The target was a plasmid stabilization protein from Saprospirales.

Target sequence: MVTYKVVVTPLAQDSLRRISDRIKEKQSAQIAAEVRKAIAKTIKSLAHFPESHEKEHYLCDDQQIYRRALQWDFRIIFSIDYEELMVAVVEVVHSSRSKEVTIKKIKG

Starting binder sequence: MSEELEKRLRKIIEEVFEEQKKVAKSISEEELKKINEINAKAIDALAEGDDEKYIRLLEEIRDRFLAEAKKLRQ

Predicted complex (target, then binder):
């Protein structure tokens, strides 16, 4: 079984924090913690068979393919380095987030 | 996260990638399993909101790859 090392970039960490803070404000700290745990569980699952997740076609280009894993209404956007067996989680976004904003954050 | 923590995180992610590359073909399955367990704990630190713990666990991963690389050069 091939196991990938999963790393989470600063951008993705900041987005997870913002999501958690918003849920804490609007609902509760307990719900925010449950959401963080669920997203983390999905991120850890990317260590195995990350290529089974569909491409996020609007983010892909000649230089990089991005895929997404789904957790509730959240999309976990990542890339795979097949040579080094690494997965980089580059963003976590709510499904309602504008594609243009997401492109800007990932591609700069 | 703070500007200092973000800078440390970018640096440690690069170092983990670089050091893993040096030992990727020779590292034992036992050591790789330990590193993967630490990586899972690092992801749990994100669920806890503990950026410093996440970075420290990545630094431990880098250090384990460095130790493996030193064995190859002896």
């Amino acid at each position: 079984m091939v196991t990938y090392k999963v790393v989470v970039t600063p951008l993705a960490q900041d987005s997870l924090r913002r999501i958690s803070d918003r849920i804490k404000e609007k609902q509760s700290a307990q719900i925010a913690a449950e959401v963080r745990k669920a997203i983390a569980k999905t991120i850890k699952s990317l260590a195995h068979f990350p290529e089974s997740h569909e491409k996020e076609h609007y983010l892909c280009d000649d230089q990089q393919i991005y895929r997404r894993a789904l957790q509730w209404d959240f999309r976990i956007i990542f890339s795979i380095d097949y040579e080094e067996l690494m997965v980089a989680v580059v963003e976590v976004v709510h499904s309602s987030r504008s594609k243009e904003v997401t492109i800007k954050k990932i591609k700069g | 996260m703070s500007e200092e923590l973000e800078k440390r995180l970018r640096k440690i992610i690069e170092e983990v990638f670089e050091e893993q590359k040096k030992v990727a073909k020779s590292i034992s399955e036992e050591e790789l399993k330990k590193i993967n367990e630490i990586n899972a704990k690092a992801i749990d630190a994100l669920a806890e909101g503990d950026d410093e713990k996440y970075i420290r666990l990545l630094e431990e991963i880098r250090d384990r790859f460095l130790a493996e690389a030193k064995k190859l050069r002896q």

Every structure and outcome here came from a computational prediction of the interface, and none was measured at the bench.

## Design 1: A47G

We began in the binder's second helix, where A47 rested against the target's R36 and K37 and hydrogen-bonded to R36 through its backbone. With glycine there, computed binding went up. The backbone bond survived, the packing did not, and the binder's N36 gained a hydrogen bond to target K5. Removing the methyl group may have let the helix settle more comfortably. This became the working design.

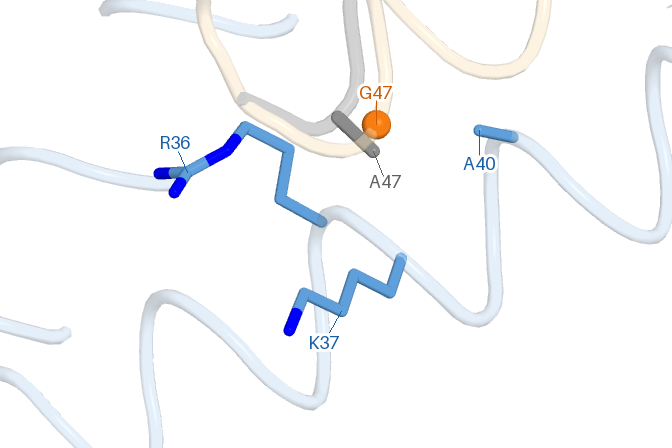
A47G beside target R36, K37 and A40, with the old side chain gray, the new one orange and target residues blue. Only one of the repeated predictions is pictured each time, with dashes for its possible hydrogen bonds; only those that persist from model to model count as bonds in the text.

## Design 2: L9H, N36D, I43M

Binder L9 lay against target P10 and Q13, N36 touched T3 and K5, and I43 nestled among the target's V6, A40, I43 and K44. The predicted effect was strongly negative. The binder adopted another pose, with H9 against target D14 and R17, D36 paired with K44, and M43 making a backbone hydrogen bond to R36. Disturbed hydrophobic packing was a plausible cause, though no mutation could be singled out.

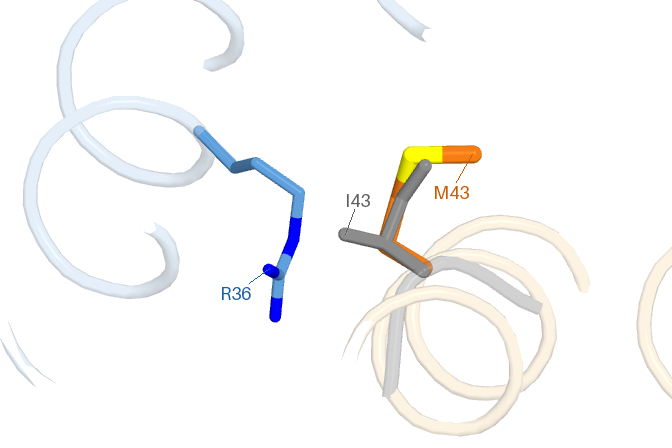
I43M near target R36, with the old binder superimposed on the new pose.

## Design 3: N39A, D44K, E48K

These mutations replaced polar residues along the second helix. N39 hydrogen-bonded to the backbone of target V6, while D44 and E48 formed salt bridges with target K44 and K37. The variant scored far below the working design and had no reliable placement on the target. It had removed a hydrogen-bonding side chain and aimed lysines at lysines, and either could have been costly.

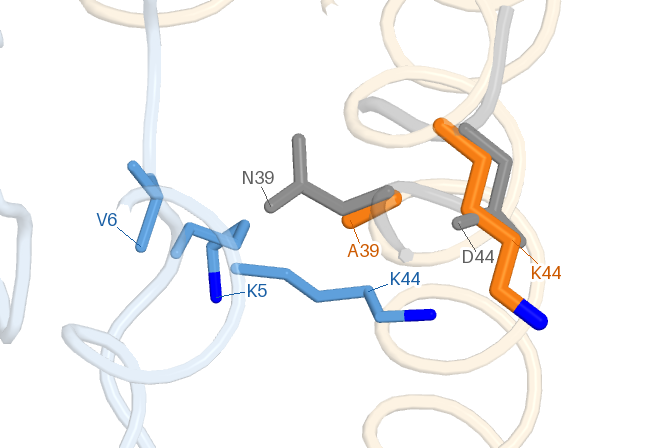
N39A and D44K near target K5, V6 and K44, overlaid on the earlier pose.

## Design 4: Q20Y

In the first helix, Q20 hydrogen-bonded to target K5 and the backbone of E84, and leaned on M86. Tyrosine made a poorer predicted binder. It packed against K5 and E84 but kept neither hydrogen bond, suggesting that the site favored an amide, which can both donate and accept, over a bulky ring.

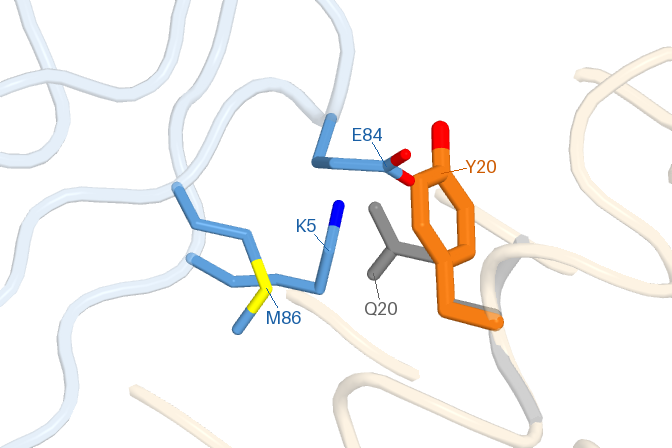
Q20Y among target K5, E84 and M86.

## Design 5: E48K

Here E48, the salt-bridge partner of target K37, was reversed in charge on its own. Computed binding fell sharply. The lysine found no lasting partner, probably because target R36 and K37 made this a positive neighborhood. This mutation alone could therefore have explained much of the drop in design 3.

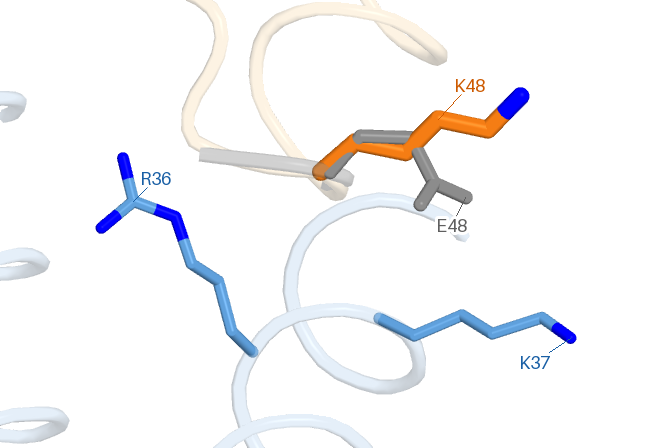
E48K next to target R36 and K37.

## Design 6: F17P

F17, in the first helix, covered the target's E84 and M86. Proline in its place was expected to reduce affinity greatly, and the complex could not be modelled with confidence. Proline is smaller and lacks the backbone NH that helices use, so lost packing or a bent helix might have contributed in this sequence.

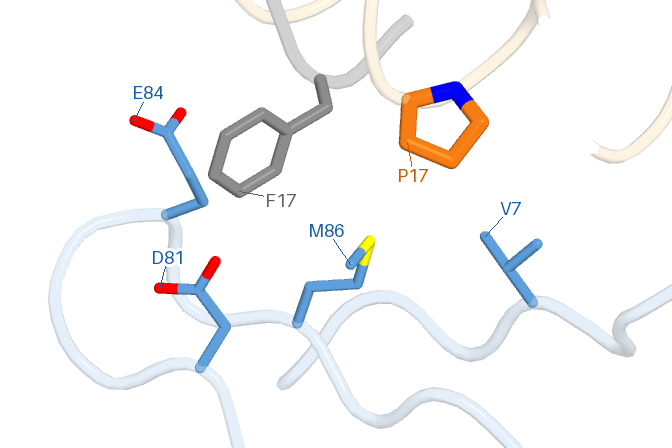
F17P with target V7, D81, E84 and M86.

## Design 7: I13G, V16I, A40W

Binder I13 only grazed the target from V7 to P10, V16 had no regular partner, and A40 touched target K44. Together, the mutations had a negative predicted effect. W40 reached the target's V6, K44 and A47, but G13 and I16 held no steady contact, and the first helix lost packing at M1, E6 and F17. Glycine may have loosened that helix, or tryptophan may have shifted the fit.

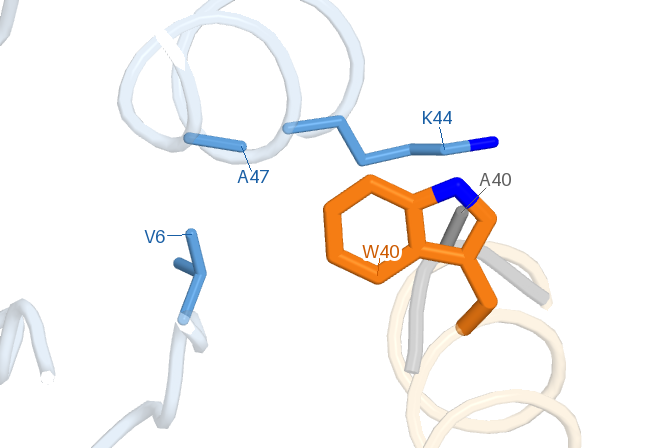
A40W against target V6, K44 and A47.

## Design 8: Y54F

From the third helix, Y54 hydrogen-bonded to the backbone of target V8 and packed against Q13. Phenylalanine removed only the hydroxyl, and the design scored far below the working one. The ring now made just glancing contact with V8 and Q13, and binder N36 lost its hold on T3 and K5. The hydroxyl apparently helped anchor the binder to the target's strand.

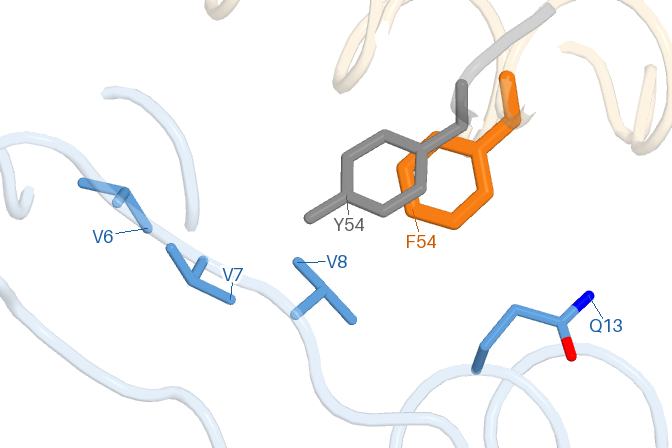
Y54F beside target V6, V7, V8 and Q13.

## Design 9: Q20K, N39Q, L46F

Q20 bonded to target K5 and E84, N39 bonded to the V6 backbone, and L46 in the second helix sat against V8 and Q13. The result was a much poorer predicted binder. Q39 preserved its backbone bond, but K20 only packed on M86, and F46 turned toward target L16 and R36. Likely liabilities were a positive charge near K5 and a ring too large for leucine's place.

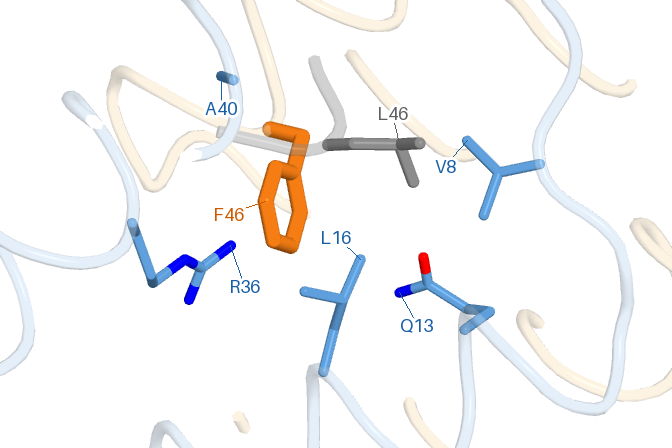
L46F among target V8, Q13, L16, R36 and A40.

## Design 10: N39R, L46Y, G47A

This design enlarged N39 at the target's V6 backbone, L46 at V8 and Q13, and G47 at R36. Computed binding dropped steeply, leaving no dependable pose. Alanine had been accommodated in the starting binder, so suspicion fell more on arginine near target K5 and on crowding by tyrosine, although neither was tested alone.

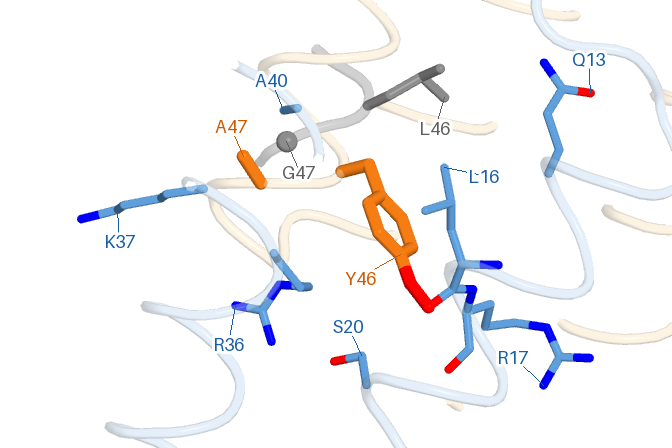
L46Y and G47A with target Q13, L16, R17, S20, R36, K37 and A40.

## Design 11: E6A

Early in the first helix, E6 touched target P10 and sat near the like-charged D14. Alanine left predicted binding essentially unchanged. It only brushed P10, so relief from repulsion may have offset lost packing, or the position may have mattered little. The working design kept E6.

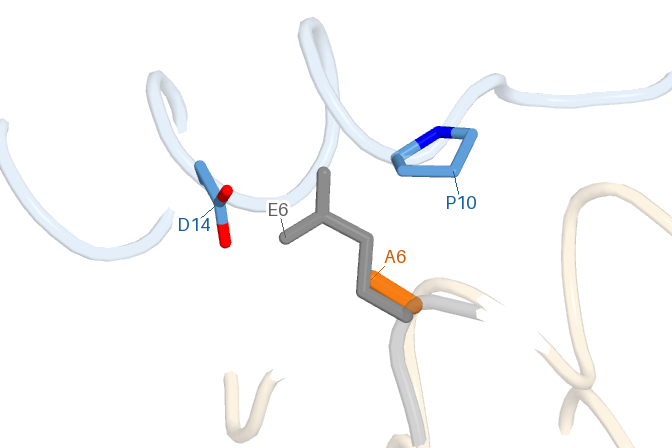
E6A near target P10 and D14.

## Design 12: L46K

Next, L46, which packed against target V8 and Q13, was changed by itself to lysine. The predicted effect was heavily negative, and no trustworthy arrangement emerged. Pushing a charge against a hydrophobic residue such as V8 probably carried a penalty for stripping away its water.

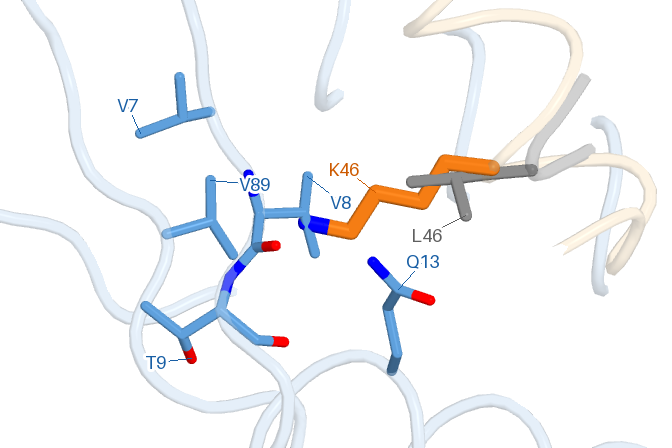
L46K near target V7, V8, T9, Q13 and V89, overlaid on the earlier pose.

## Design 13: L9V, Q20I, N39I

L9 covered target P10 and Q13, while Q20 and N39 hydrogen-bonded to the backbone at E84 and V6, with Q20 also bonding to K5. These branched, nonpolar replacements were expected to reduce affinity. V9 scarcely reached Q13, I20 packed on K5 and M86, and I39 on K5 and V6. Packing seemed a poor substitute for the hydrogen bonds, though the shorter V9 may have shared the blame.

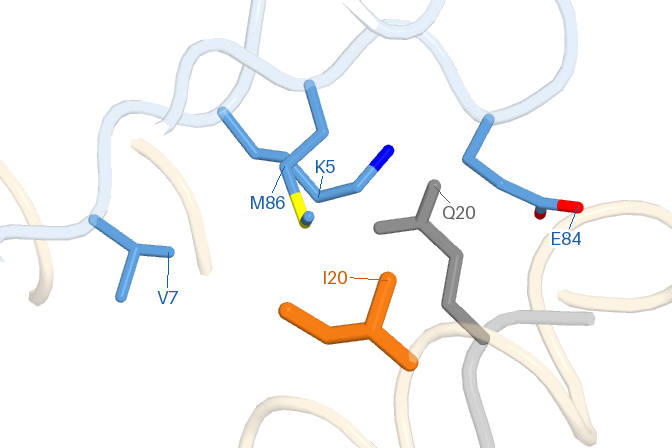
Q20I with target K5, V7, E84 and M86.

## Design 14: F17P, N36E, G49D

F17 lay on target E84 and M86, N36 touched T3 and bonded to K5, and G49, in the loop after the second helix, skimmed target R36. Computed binding rose, and this became the working design, retaining G47.

P17 still packed on E84 and M86, E36 hydrogen-bonded to target H48, and D49 formed a salt bridge with target R17 while resting on R36. The added acids plausibly suited this basic surface, but no mutation could take sole credit. Since F17P alone had fared so poorly, its effect evidently depended on the accompanying mutations, and the contacts did not show why.

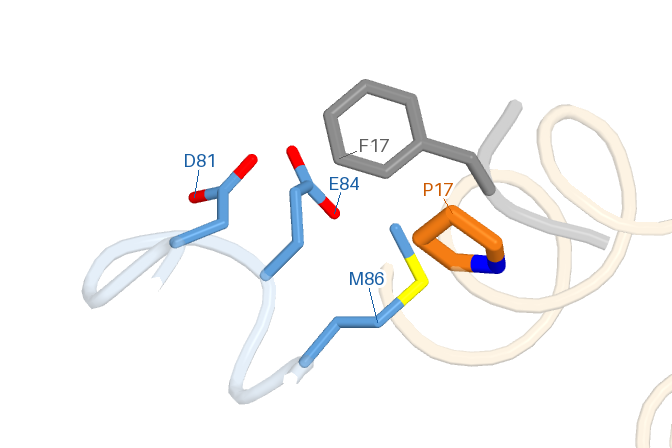
F17P beside target D81, E84 and M86.

## Design 15: E6Y, E36N, D44S

Each mutation removed an acid from the new working design: E6 at target P10, E36 at T3 and H48, and D44 at K44. Predicted binding went far down, and the binder's position became uncertain. Losing the H48 bond and the K44 salt bridge offered a likely explanation, though the bulk of Y6 could also have interfered.

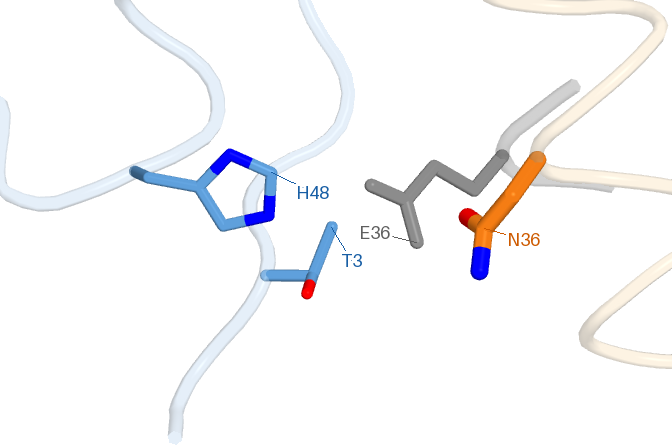
E36N near target T3 and H48, overlaid on the earlier pose.

## Design 16: E6S, D44L, L46V

E6 touched target P10, D44 paired with K44, and L46 now contacted V8, Q13 and L16. This combination scored far below the working design, with no convincing pose. Leucine could not form the salt bridge, and valine was probably too short to fill position 46. Given the neutral result for E6A, serine seemed the least likely culprit.

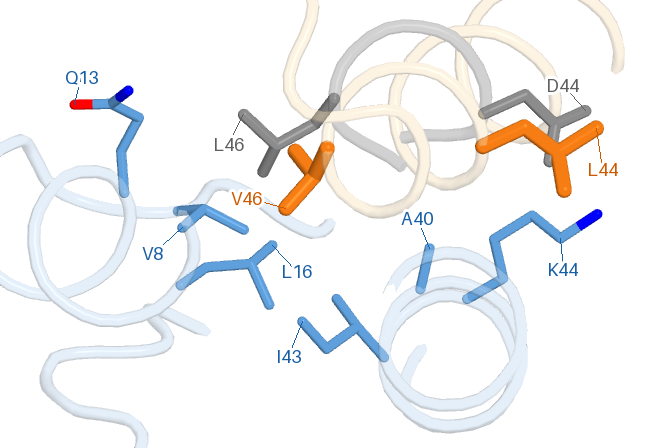
L46V and D44L with target V8, Q13, L16, A40, I43 and K44, overlaid on the earlier pose.

## Design 17: M1Q, P17N, I43V

The binder's M1 rested on target Q13, P17 on E84 and M86, and I43 on the target's V6, A40, I43 and K44. The predicted effect was negative. Q1 had no persistent contact, N17 traded its packing for a hydrogen bond to K5, and V43 no longer reached V6. Reduced nonpolar contact may have outweighed the new bond, and binder E36 also lost its link to H48.

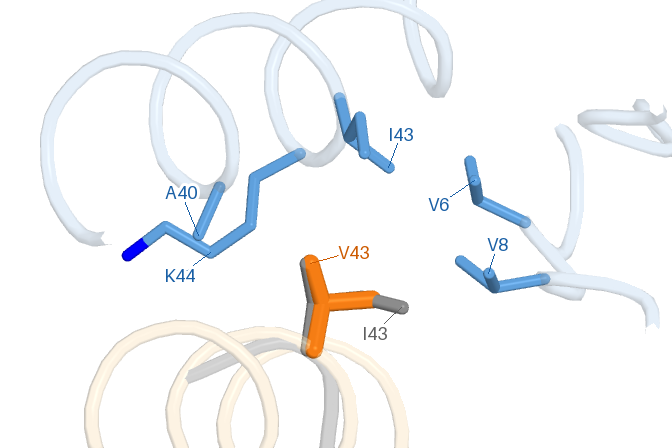
I43V among target V6, V8, A40, I43 and K44.

## Design 18: M1L, V16F, P17Q

M1 touched target Q13, V16 touched K5, and P17 covered E84 and M86. With these mutations, computed binding went down. L1 added contacts with P10 and D14, and F16 spread across K5, V7 and M86, while Q17 kept only M86. The extra packing did not explain the decline, but E36 again lost its bond to H48, and binder E6 moved near the like-charged D14.

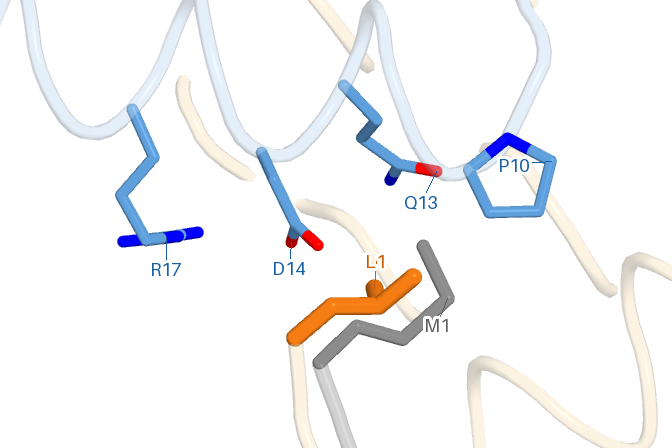
M1L near target P10, Q13, D14 and R17.

## The overall best design

Design 14 was the best, carrying F17P, N36E, A47G and G49D. It was a far better predicted binder than the starting sequence, and its interface was modelled with confidence.

Final binder sequence: MSEELEKRLRKIIEEVPEEQKKVAKSISEEELKKIEEINAKAIDALGEDDDEKYIRLLEEIRDRFLAEAKKLRQ

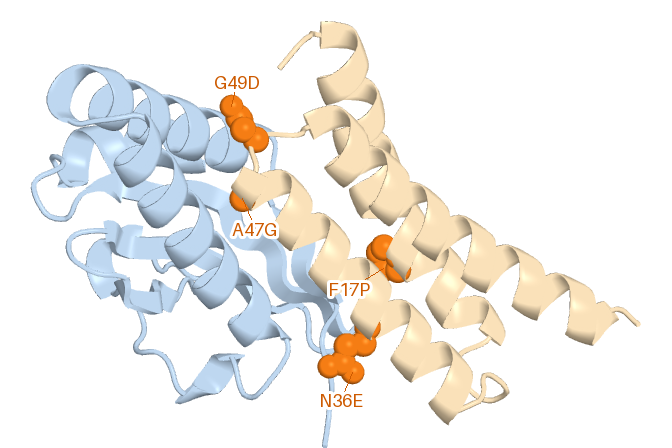
The final complex, with the target pale blue, the binder pale orange and side chains that differ from the start as orange spheres.

## What the target wanted

The predictions favored polar side chains that could bond to the target's backbone: binder Y54 at V8, Q20 at E84 and N39 at V6. Single mutations supported the tyrosine hydroxyl and the glutamine, whereas N39 was only changed in combinations. Beside these, the predictions favored medium-sized hydrophobic residues, with binder L46 against target V8 and L16 and binder I43 against V6 and A40. Glycine was preferred to alanine at 47.

Acids suited the target's basic residues. The clearest case was E48, which had paired with K37, although that bridge was not evident in the final model. The best design also set D44 against target K44, D49 and D51 against R17, and E36 against H48. Position 6 tolerated alanine, while proline at 17 was favored only alongside E36 and D49.

The predictions argued against lysine at 46 or 48, tyrosine at 20 and removal of the Y54 hydroxyl. Less directly, they discouraged resizing the side chains at 43 and 46, giving up D44, or trading hydrogen bonds for extra packing.